# Fitting a minibinder to an exposed strand of carbamoyl phosphate synthase

An exposed β-strand offers backbone hydrogen bonds to almost any strand that lines up with it, so a selective partner must also suit the polar, charged and hydrophobic side chains around it. That was the problem posed by this site on the ATP-grasp domain of the Escherichia coli carbamoyl phosphate synthase large chain.

Target sequence: QHAVERLKLKQPANATVTAIEMAVEKAKEIGYPLVVRPSYVLGGRAMEIVYDEADLRRYFQTAVSVSNDAPVLLDHFLDDAVEVDVDAICDGEMVLIGGIMEHIEQAGVHSGDSACSLPAYTLSQEIQDVMRQQVQKLAFELQVRGLMNVQFAVKNNEVYLIEVNPRAARTVPFVSKATGVPLAKVAARVMA

Starting minibinder, 84 residues: GGNVVRELSTDDMEAYRAEDYIDLYLDVDGYKYLVTADLSGPEPTVQVIYVGPLKVEPVRRLARKYPEYSEILKRAVRVLERVR

Co-folded model of the target and the binder:
């Protein structure tokens, strides 16, 4: 979908490729480091950060064979960016933001563990308002009726859209309890 | 839905188990956390969502109180200690 283009939202420089030599060409245009992943997978399975051409070629030899030659997404990796998840609900006329969760990078430096703060605490109110506005625009453009989750990255006070999931995250029951916003209950009424 | 079993429901914790994850909802003296153990890989990984100002002691208390979840909760304590 070309919703990002119509809404003029920022994304990391990116490309979709099906062959290793095109991947190498596009990688030079985008710039290392890159996040690479199969196009059929959301949520990061088979995702890897590659730092040079050798890493990229290795990824294609190993991960692409596992993924049945699906197209591969290349995105410029925004190192040192703050990762953010936003849960929201849309009824077709209004968007209700349930929570803005800030990921804390240092919690998982030496393991696969992670932590998130609810609400976000290092992000300015202005940045959070930009995210709310972008989620609202995305919800209407994609005609979402019900729950959605949006992932952002923030670097140098710039908000980048990473991923839009037009479905609930498993965190929704917790976010509802923590914020007092009954996201699941509201979603049930909207979809009925 | 999926095969999700509620293993525990007390005043300070609810525990849900599926094939590839365990979710622990913690509520201790108003401090709220979601502790998720992802069991899909060769080693479990733990994610913690905490609400408001970080407090680690409530999670440490529950690690002592619930032996069945003690390893997950102790790991969550270590995650939260890195945040401070």
């Amino acid at each position: 979908q070309h919703a990002v283009e119509r809404l003029k939202l920022k994304q990391p420089a990116n490309a979709t490729v099906t062959a290793i030599e095109m991947a190498v060409e596009k990688a030079k245009e985008i710039g290392y480091p890159l996040v690479v992943r199969p196009s059929y997978v959301l949520g990061g399975r088979a995702m890897e950060i590659v730092y040079d051409e050798a890493d990229l070629r290795r990824y294609f030899q190993t991960a692409v064979s596992v993924s049945n030659d699906a197209p591969v997404l290349l995105d410029h990796f925004l190192d040192d960016a703050v990762e953010v998840d936003v849960d929201a609900i849309c009824d077709g006329e209004m968007v209700l933001i349930g929570g803005i969760m800030e990921h804390i990078e240092q919690a998982g430096v030496h393991s696969g563990d992670s932590a998130c703060s609810l609400p976000a605490y290092t992000l300015s109110q202005e940045i959070q308002d930009v995210m709310r506005q972008q989620v609202q625009k995305l919800a209407f453009e994609l005609q979402v009726r019900g729950l959605m989750n949006v992932q952002f990255a923030v670097k140098n006070n710039e908000v980048y859209l990473i991923e839009v999931n037009p479905r609930a995250a498993r965190t929704v029951p917790f976010v509802s309890k923590a914020t007092g916003v009954p996201l699941a209950k509201v979603a049930a009424r909207v979809m009925a | 839905g999926g095969n999700v079993v509620r293993e525990l429901s007390t005043d300070d914790m609810e525990a849900y188990r599926a094939e590839d994850y365990i979710d622990l909802y913690l509520d201790v003296d108003g401090y709220k956390y979601l502790v998720t153990a992802d069991l899909s890989g060769p080693e479990p990984t733990v994610q913690v969502i905490y609400v408001g100002p970080l407090k680690v002691e409530p999670v440490r208390r529950l690690a002592r109180k619930y032996p069945e979840y003690s390893e997950i909760l102790k790991r969550a304590v270590r995650v939260l200690e890195r945040v401070r």

In the starting model, binder strand 5 paired with the target strand running from S114 to L118. The binder's sheet faced target R170 and the helix carrying F174, while binder helix 2 lay near target I104, D113 and A115. A script chose the mutations, applying each set to the best design so far. All structures and binding effects described here were computed, and none was measured.

## 1. Positions 25 and 34

Mutating Y to I at position 25 and L to I at position 34 left predicted binding essentially unchanged, so the starting design was kept. On binder strand 3, I25 retained contact with target F174 but lost P173. On strand 4, I34 also retained target F174 and exchanged T171 for V175. Binder E14 and Y16 gained polar contacts with target K177, which may have offset the lost packing.

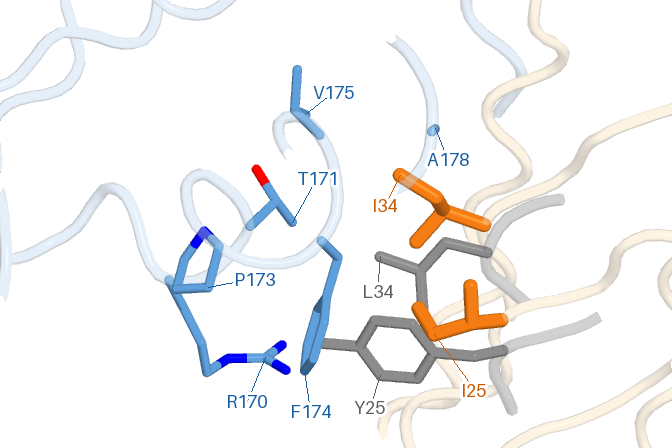
Y to I at position 25 and L to I at position 34 near target P173, F174 and V175, with old side chains gray, new ones orange and target residues blue. The close-ups each come from a single predicted structure, whose polar contacts are dashed; a bond that most other predictions lack is treated as absent in the text.

## 2. Positions 25 and 32

With Y to F at position 25 and K to Y at position 32, the variant was about as likely to bind, by the model, and was not adopted. Binder F25 touched target F174 but no longer P173. On strand 4, Y32 kept the lysine's contact with target F174 and added K177. The gains and losses appeared to cancel.

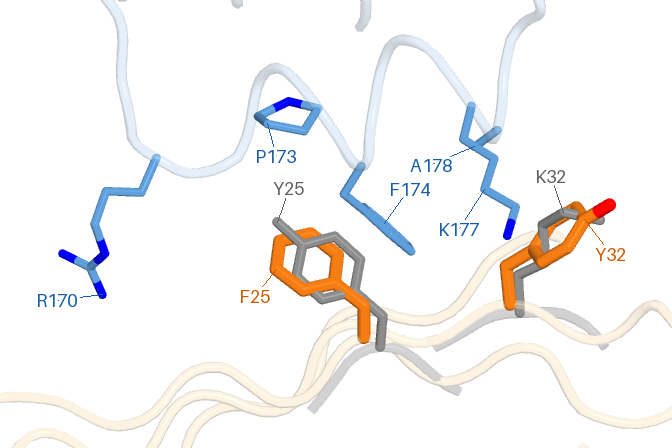
Y to F at position 25 and K to Y at position 32, beside target P173, F174 and K177.

## 3. Positions 50 and 79

Y to E at position 50, together with V to K at position 79, was predicted to diminish binding severely, and both were discarded. Binder Y50 had rested against target I104, C116 and S117, and V79 in helix 2 against target D113 and A115. The variant could not be placed reliably on the target. Burying charges may have been costly, but there were no new contacts to check this against.

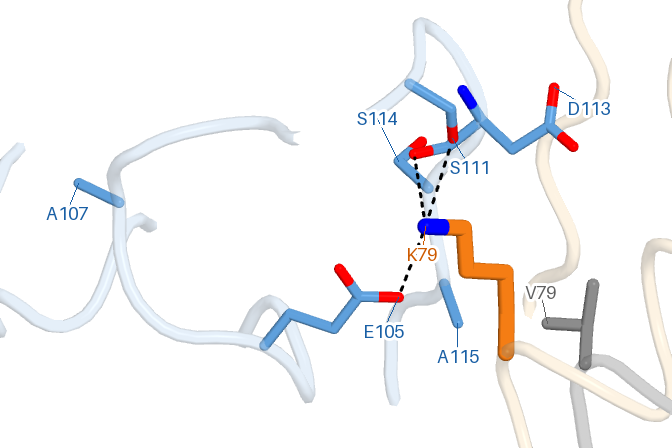
V to K at position 79, with target D113, S114 and A115.

## 4. Positions 34 and 49

Changing L to W at position 34 and I to F at position 49 slightly improved predicted binding, and this variant became the best design so far. Binder W34 kept target T171 and F174 and also reached R170. On strand 5, F49 kept target C116, T171 and F174 while extending to M101 and H103. The aromatic rings plausibly filled space that the smaller side chains had left open, though this variant did not separate their contributions.

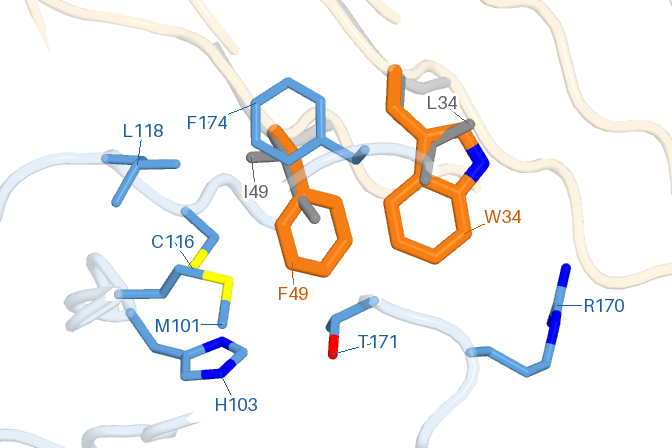
L to W at position 34 and I to F at position 49, among target M101, H103, R170, T171 and F174.

## 5. Position 49

Reverting F to I at position 49 was predicted to destabilize the complex. The isoleucine still met target C116, T171 and F174 but fell short of M101 and H103. With binder W34 still present, this isolated a benefit of phenylalanine, probably its ability to span the gap between the target's sheet and helix. F49 stayed.

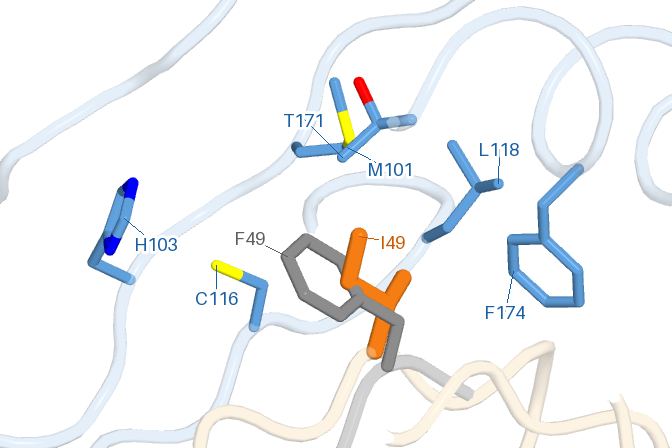
F to I at position 49, facing target M101, H103, C116 and F174.

## 6. Positions 3 and 50

The combination of N to R at position 3 and Y to F at position 50 was predicted to boost binding, and both were carried forward. Position 3, in a binder loop, had no lasting contact with the target before or after. Binder F50 preserved the backbone hydrogen bonds to target C116 and L118 and the packing against I104, C116 and S117, and added Y121. A ring without a hydroxyl may have suited these largely nonpolar neighbors, although an indirect effect of R3 could not be excluded.

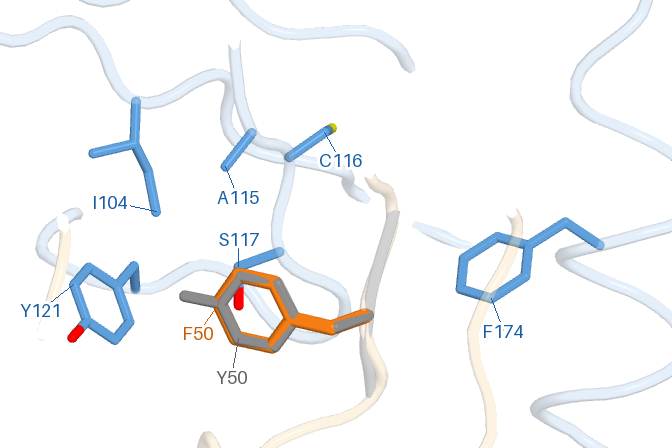
Y to F at position 50, near target I104, C116, S117 and Y121.

## 7. Position 46

V to Y at position 46 made no appreciable difference to predicted binding, and valine was retained. This strand 5 residue hydrogen-bonded to target D113 and S114 through its backbone, which tyrosine did equally. The ring added contact with target D113, while some packing by the binder's sheet was lost elsewhere.

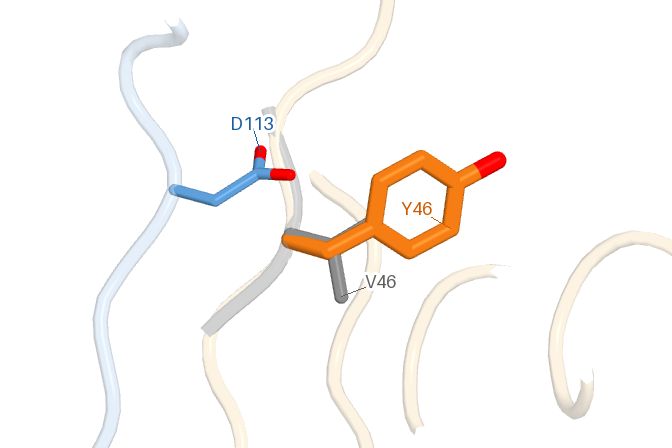
V to Y at position 46, next to target D113.

## 8. Positions 50 and 52

After F to V at position 50 and G to M at position 52, predicted binding was reduced, and neither was kept. Backbone pairing survived, but binder V50 lost packing against target I104, C116 and Y121, retaining S117. Binder F49 also lost target M101 and H103. In the loop after strand 5, M52 gained target S117, P119 and Y121, apparently too little to make up for the missing ring.

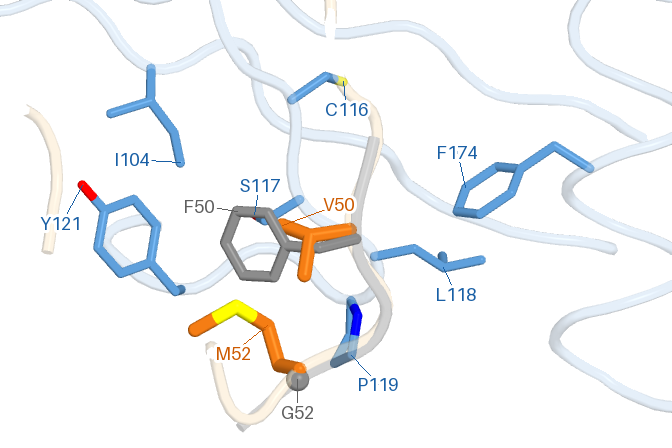
F to V at position 50 and G to M at position 52, with target I104, S117, P119 and Y121.

## 9. Positions 34 and 46

The variant with W to L at position 34 and V to I at position 46 was far less likely to bind, by the model, and was set aside. Binder L34 held on to target F174 but lost R170 and T171, and nearby binder F49 lost target M101 and H103. I46 kept its backbone bonds and added packing against target D113. Since position 46 had tolerated tyrosine, removing the tryptophan seemed the likelier cause.

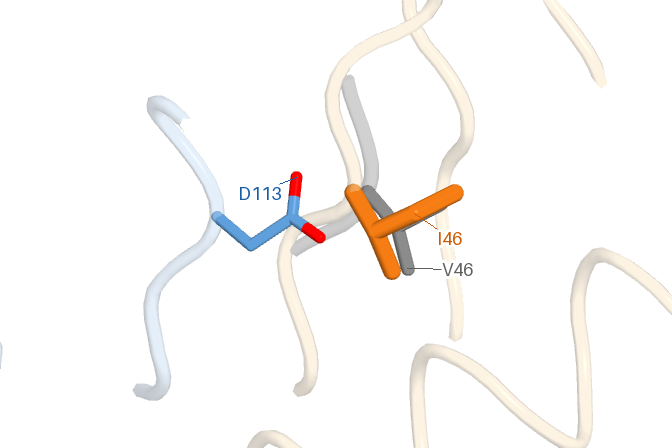
V to I at position 46, beside target D113.

## 10. Positions 36 and 49

Mutating T to R at position 36 and F to A at position 49 sharply reduced predicted binding, so both were dropped. On strand 4, T36 had hydrogen-bonded to target R170. The arginine only grazed that residue, and binder D23 lost its salt bridge to it, perhaps because like charges repelled. A49 kept only target F174 from the ring's broad footprint. Either mutation could have accounted for much of the decline.

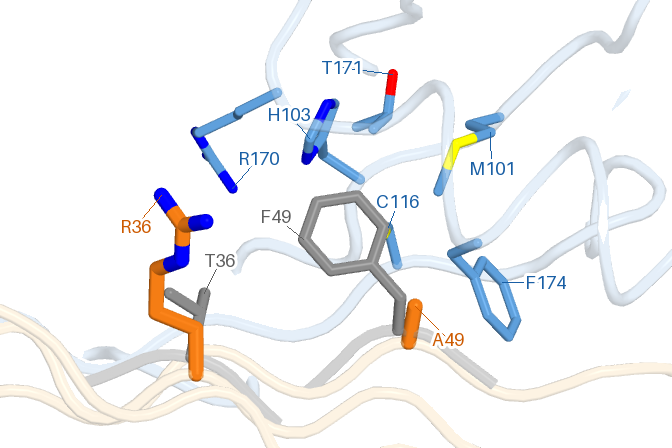
T to R at position 36 and F to A at position 49, around target H103, R170, T171 and F174.

## 11. Position 46

With V to M at position 46, predicted binding stayed about level, and the best design so far stood. Methionine preserved the backbone bonds to target D113 and S114 and lay against D113, as tyrosine had. Extra side-chain contact with that aspartate seemed to offer little.

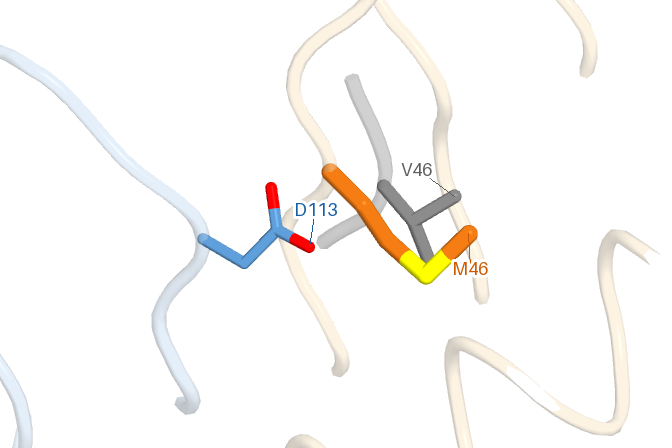
V to M at position 46, alongside target D113.

## 12. Positions 51 and 79

V to M at position 51 and V to H at position 79 were together predicted to destabilize the complex greatly, and were not retained. Binder V51, at the end of strand 5, had touched target F174 and A178, while V79 had sat against target D113, S114 and A115. Larger side chains might have crowded either spot, but the model gave no dependable arrangement to inspect.

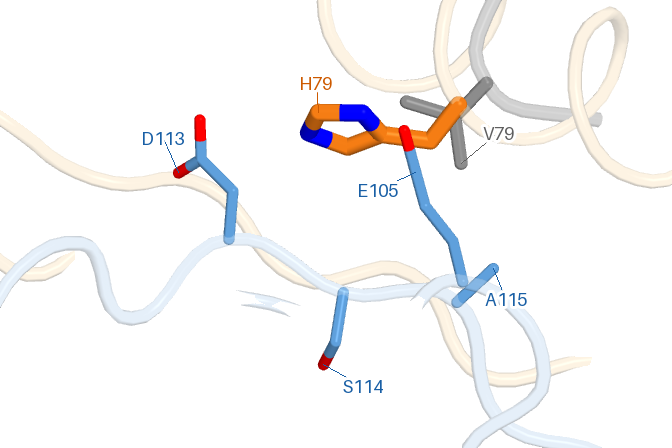
V to H at position 79, near target D113, S114 and A115.

## 13. Positions 47 and 79

Changing Q to N at position 47 and V to N at position 79 caused a large fall in predicted binding, and the variant was discarded. On strand 5, N47 still hydrogen-bonded to target S114 but lost the glutamine's bond to H103. N79 formed hydrogen bonds to target Q106 and the S114 backbone while giving up packing against D113 and A115. The new bonds may not have repaid the cost of taking a polar amide out of water.

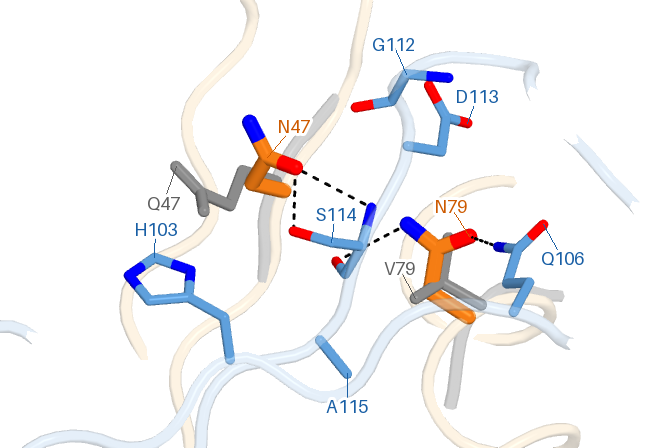
Q to N at position 47 and V to N at position 79, with target H103, Q106 and S114.

## 14. Positions 49 and 52

F to I at position 49, paired with G to V at position 52, was predicted to diminish binding slightly, and neither was adopted. Binder I49 again failed to reach target M101 and H103. V52 kept the backbone bond to target L118 and added contact with P119 and Y121. The decline was milder than in variant 5, suggesting some compensation from position 52, although the parent designs differed.

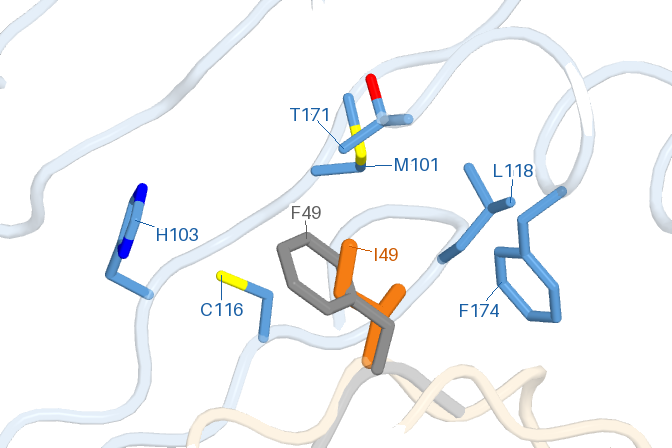
F to I at position 49, among target M101, H103, C116 and T171.

## 15. Positions 23 and 79

With D to E at position 23 and V to A at position 79, the design was much less likely to bind, by the model, so neither was kept. On strand 3, D23 had formed a salt bridge with target R170, whereas the longer E23 found no stable partner despite having the same charge. A79 touched target S114 but lost D113 and A115. A misplaced charge and thinner packing could both have contributed.

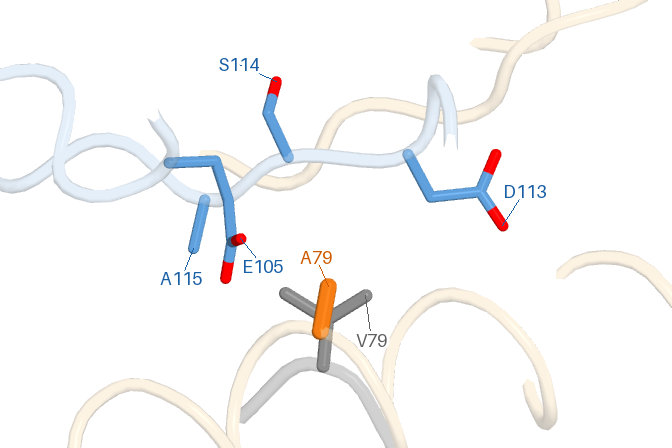
V to A at position 79, opposite target D113, S114 and A115.

## 16. Position 25

On its own, Y to M at position 25 strongly reduced predicted binding, and tyrosine stayed. The ring had covered target P173, F174 and K177, while methionine reached only F174. The salt bridge from binder E14 to target K177 also disappeared. Yet isoleucine and phenylalanine had likewise touched only F174 without a net penalty. Those variants had second mutations and an earlier parent whose Y25 did not reach K177, so the tyrosine's value may have depended on its surroundings.

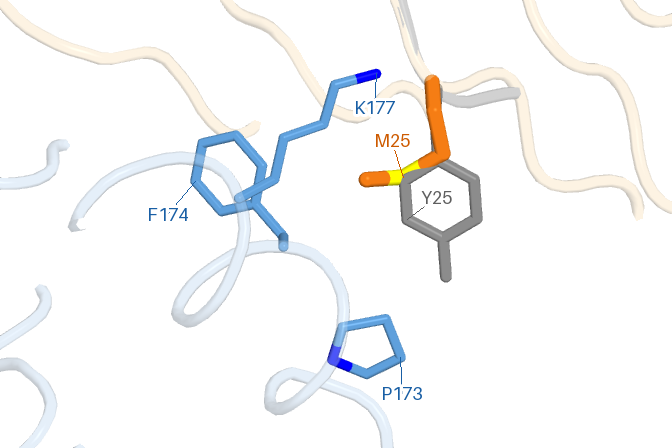
Y to M at position 25, beside target P173, F174 and K177.

## 17. Positions 34 and 83

Combining W to I at position 34 with V to Y at position 83 was predicted to destabilize the complex severely, and the pair was dropped. Binder W34 had contacted target R170, T171 and F174, and V83 in helix 2 had met target I104 and Y121. The variant's placement was too uncertain to yield contacts, leaving lost packing and crowding as untested explanations.

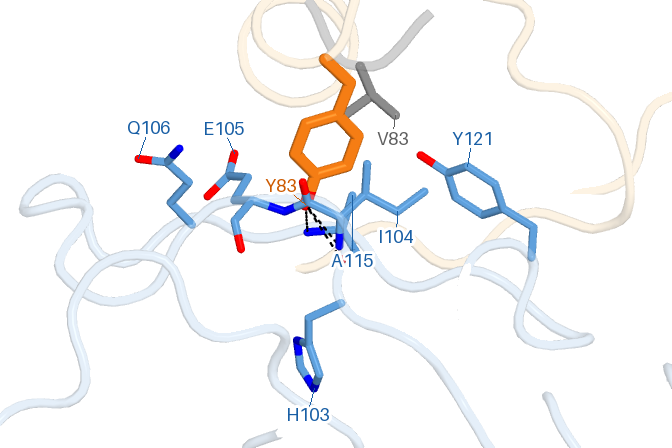
V to Y at position 83, near target I104, Q106 and Y121.

## 18. Positions 47 and 82

Q to L at position 47 and R to H at position 82 lowered predicted binding a little and were not carried forward. Binder L47 replaced hydrogen bonds to target H103 and S114 with packing against those residues and A115. In helix 2, H82 touched target V109 instead of Q106. The new nonpolar contacts may have partly replaced the polar ones.

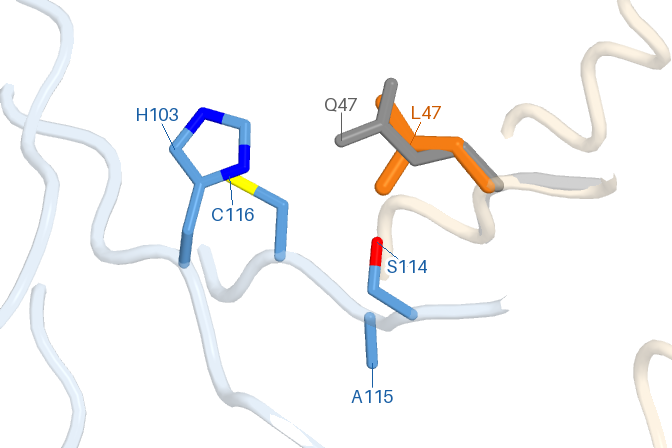
Q to L at position 47, facing target H103, S114 and A115.

## 19. Position 52

The single mutation of G to L at position 52 was predicted to stabilize the complex slightly, and it was kept. Leucine preserved the backbone bond to target L118 and covered P119 and Y121, which glycine had no side chain to reach. Contact with these rings probably supplied the gain, which may have been limited by losses such as binder F50's contact with target Y121.

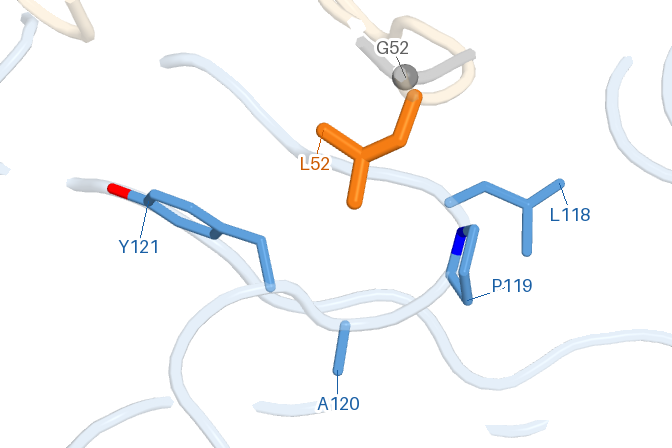
G to L at position 52, with target L118, P119 and Y121.

## The resulting design

Variant 19 was the best design overall. It carried N to R at position 3, L to W at position 34, I to F at position 49, Y to F at position 50 and G to L at position 52. Its predicted binding was greatly improved over the start, with moderate confidence in the modelled interface.

Final sequence: GGRVVRELSTDDMEAYRAEDYIDLYLDVDGYKYWVTADLSGPEPTVQVFFVLPLKVEPVRRLARKYPEYSEILKRAVRVLERVR

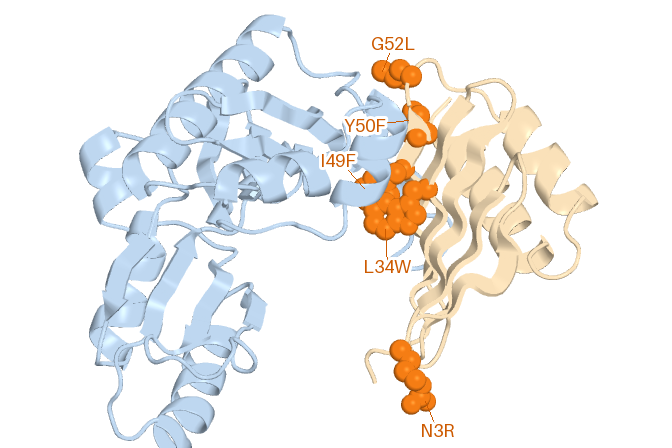
The whole final complex, with the target pale blue, the binder pale orange and side chains that differ from the start as orange spheres.

## What this target wants from a binder

The predictions favored backbone pairing of binder positions 46, 48, 50 and 52 with target S114, C116 and L118, flanked by large hydrophobic side chains. Single mutations supported phenylalanine at 49, reaching toward target H103, tyrosine at 25 against the target helix in the later designs, and, more modestly, leucine at 52 over target P119 and Y121. Tryptophan at 34 and phenylalanine at 50 were also favored, though only paired mutations tested them. Position 46 accepted tyrosine or methionine without benefit.

Around this core, the favored designs kept binder D23 and T36 as partners for target R170, binder Q47 for target S114, and a compact, nonpolar valine at 79 against target A115. Every variant that replaced this valine fared far worse in the model, although each carried another mutation. The predictions argued against shrinking the side chain at 49 and, less directly, against smaller residues at 34 or 50, charge at 50 or 79, and an arginine facing target R170.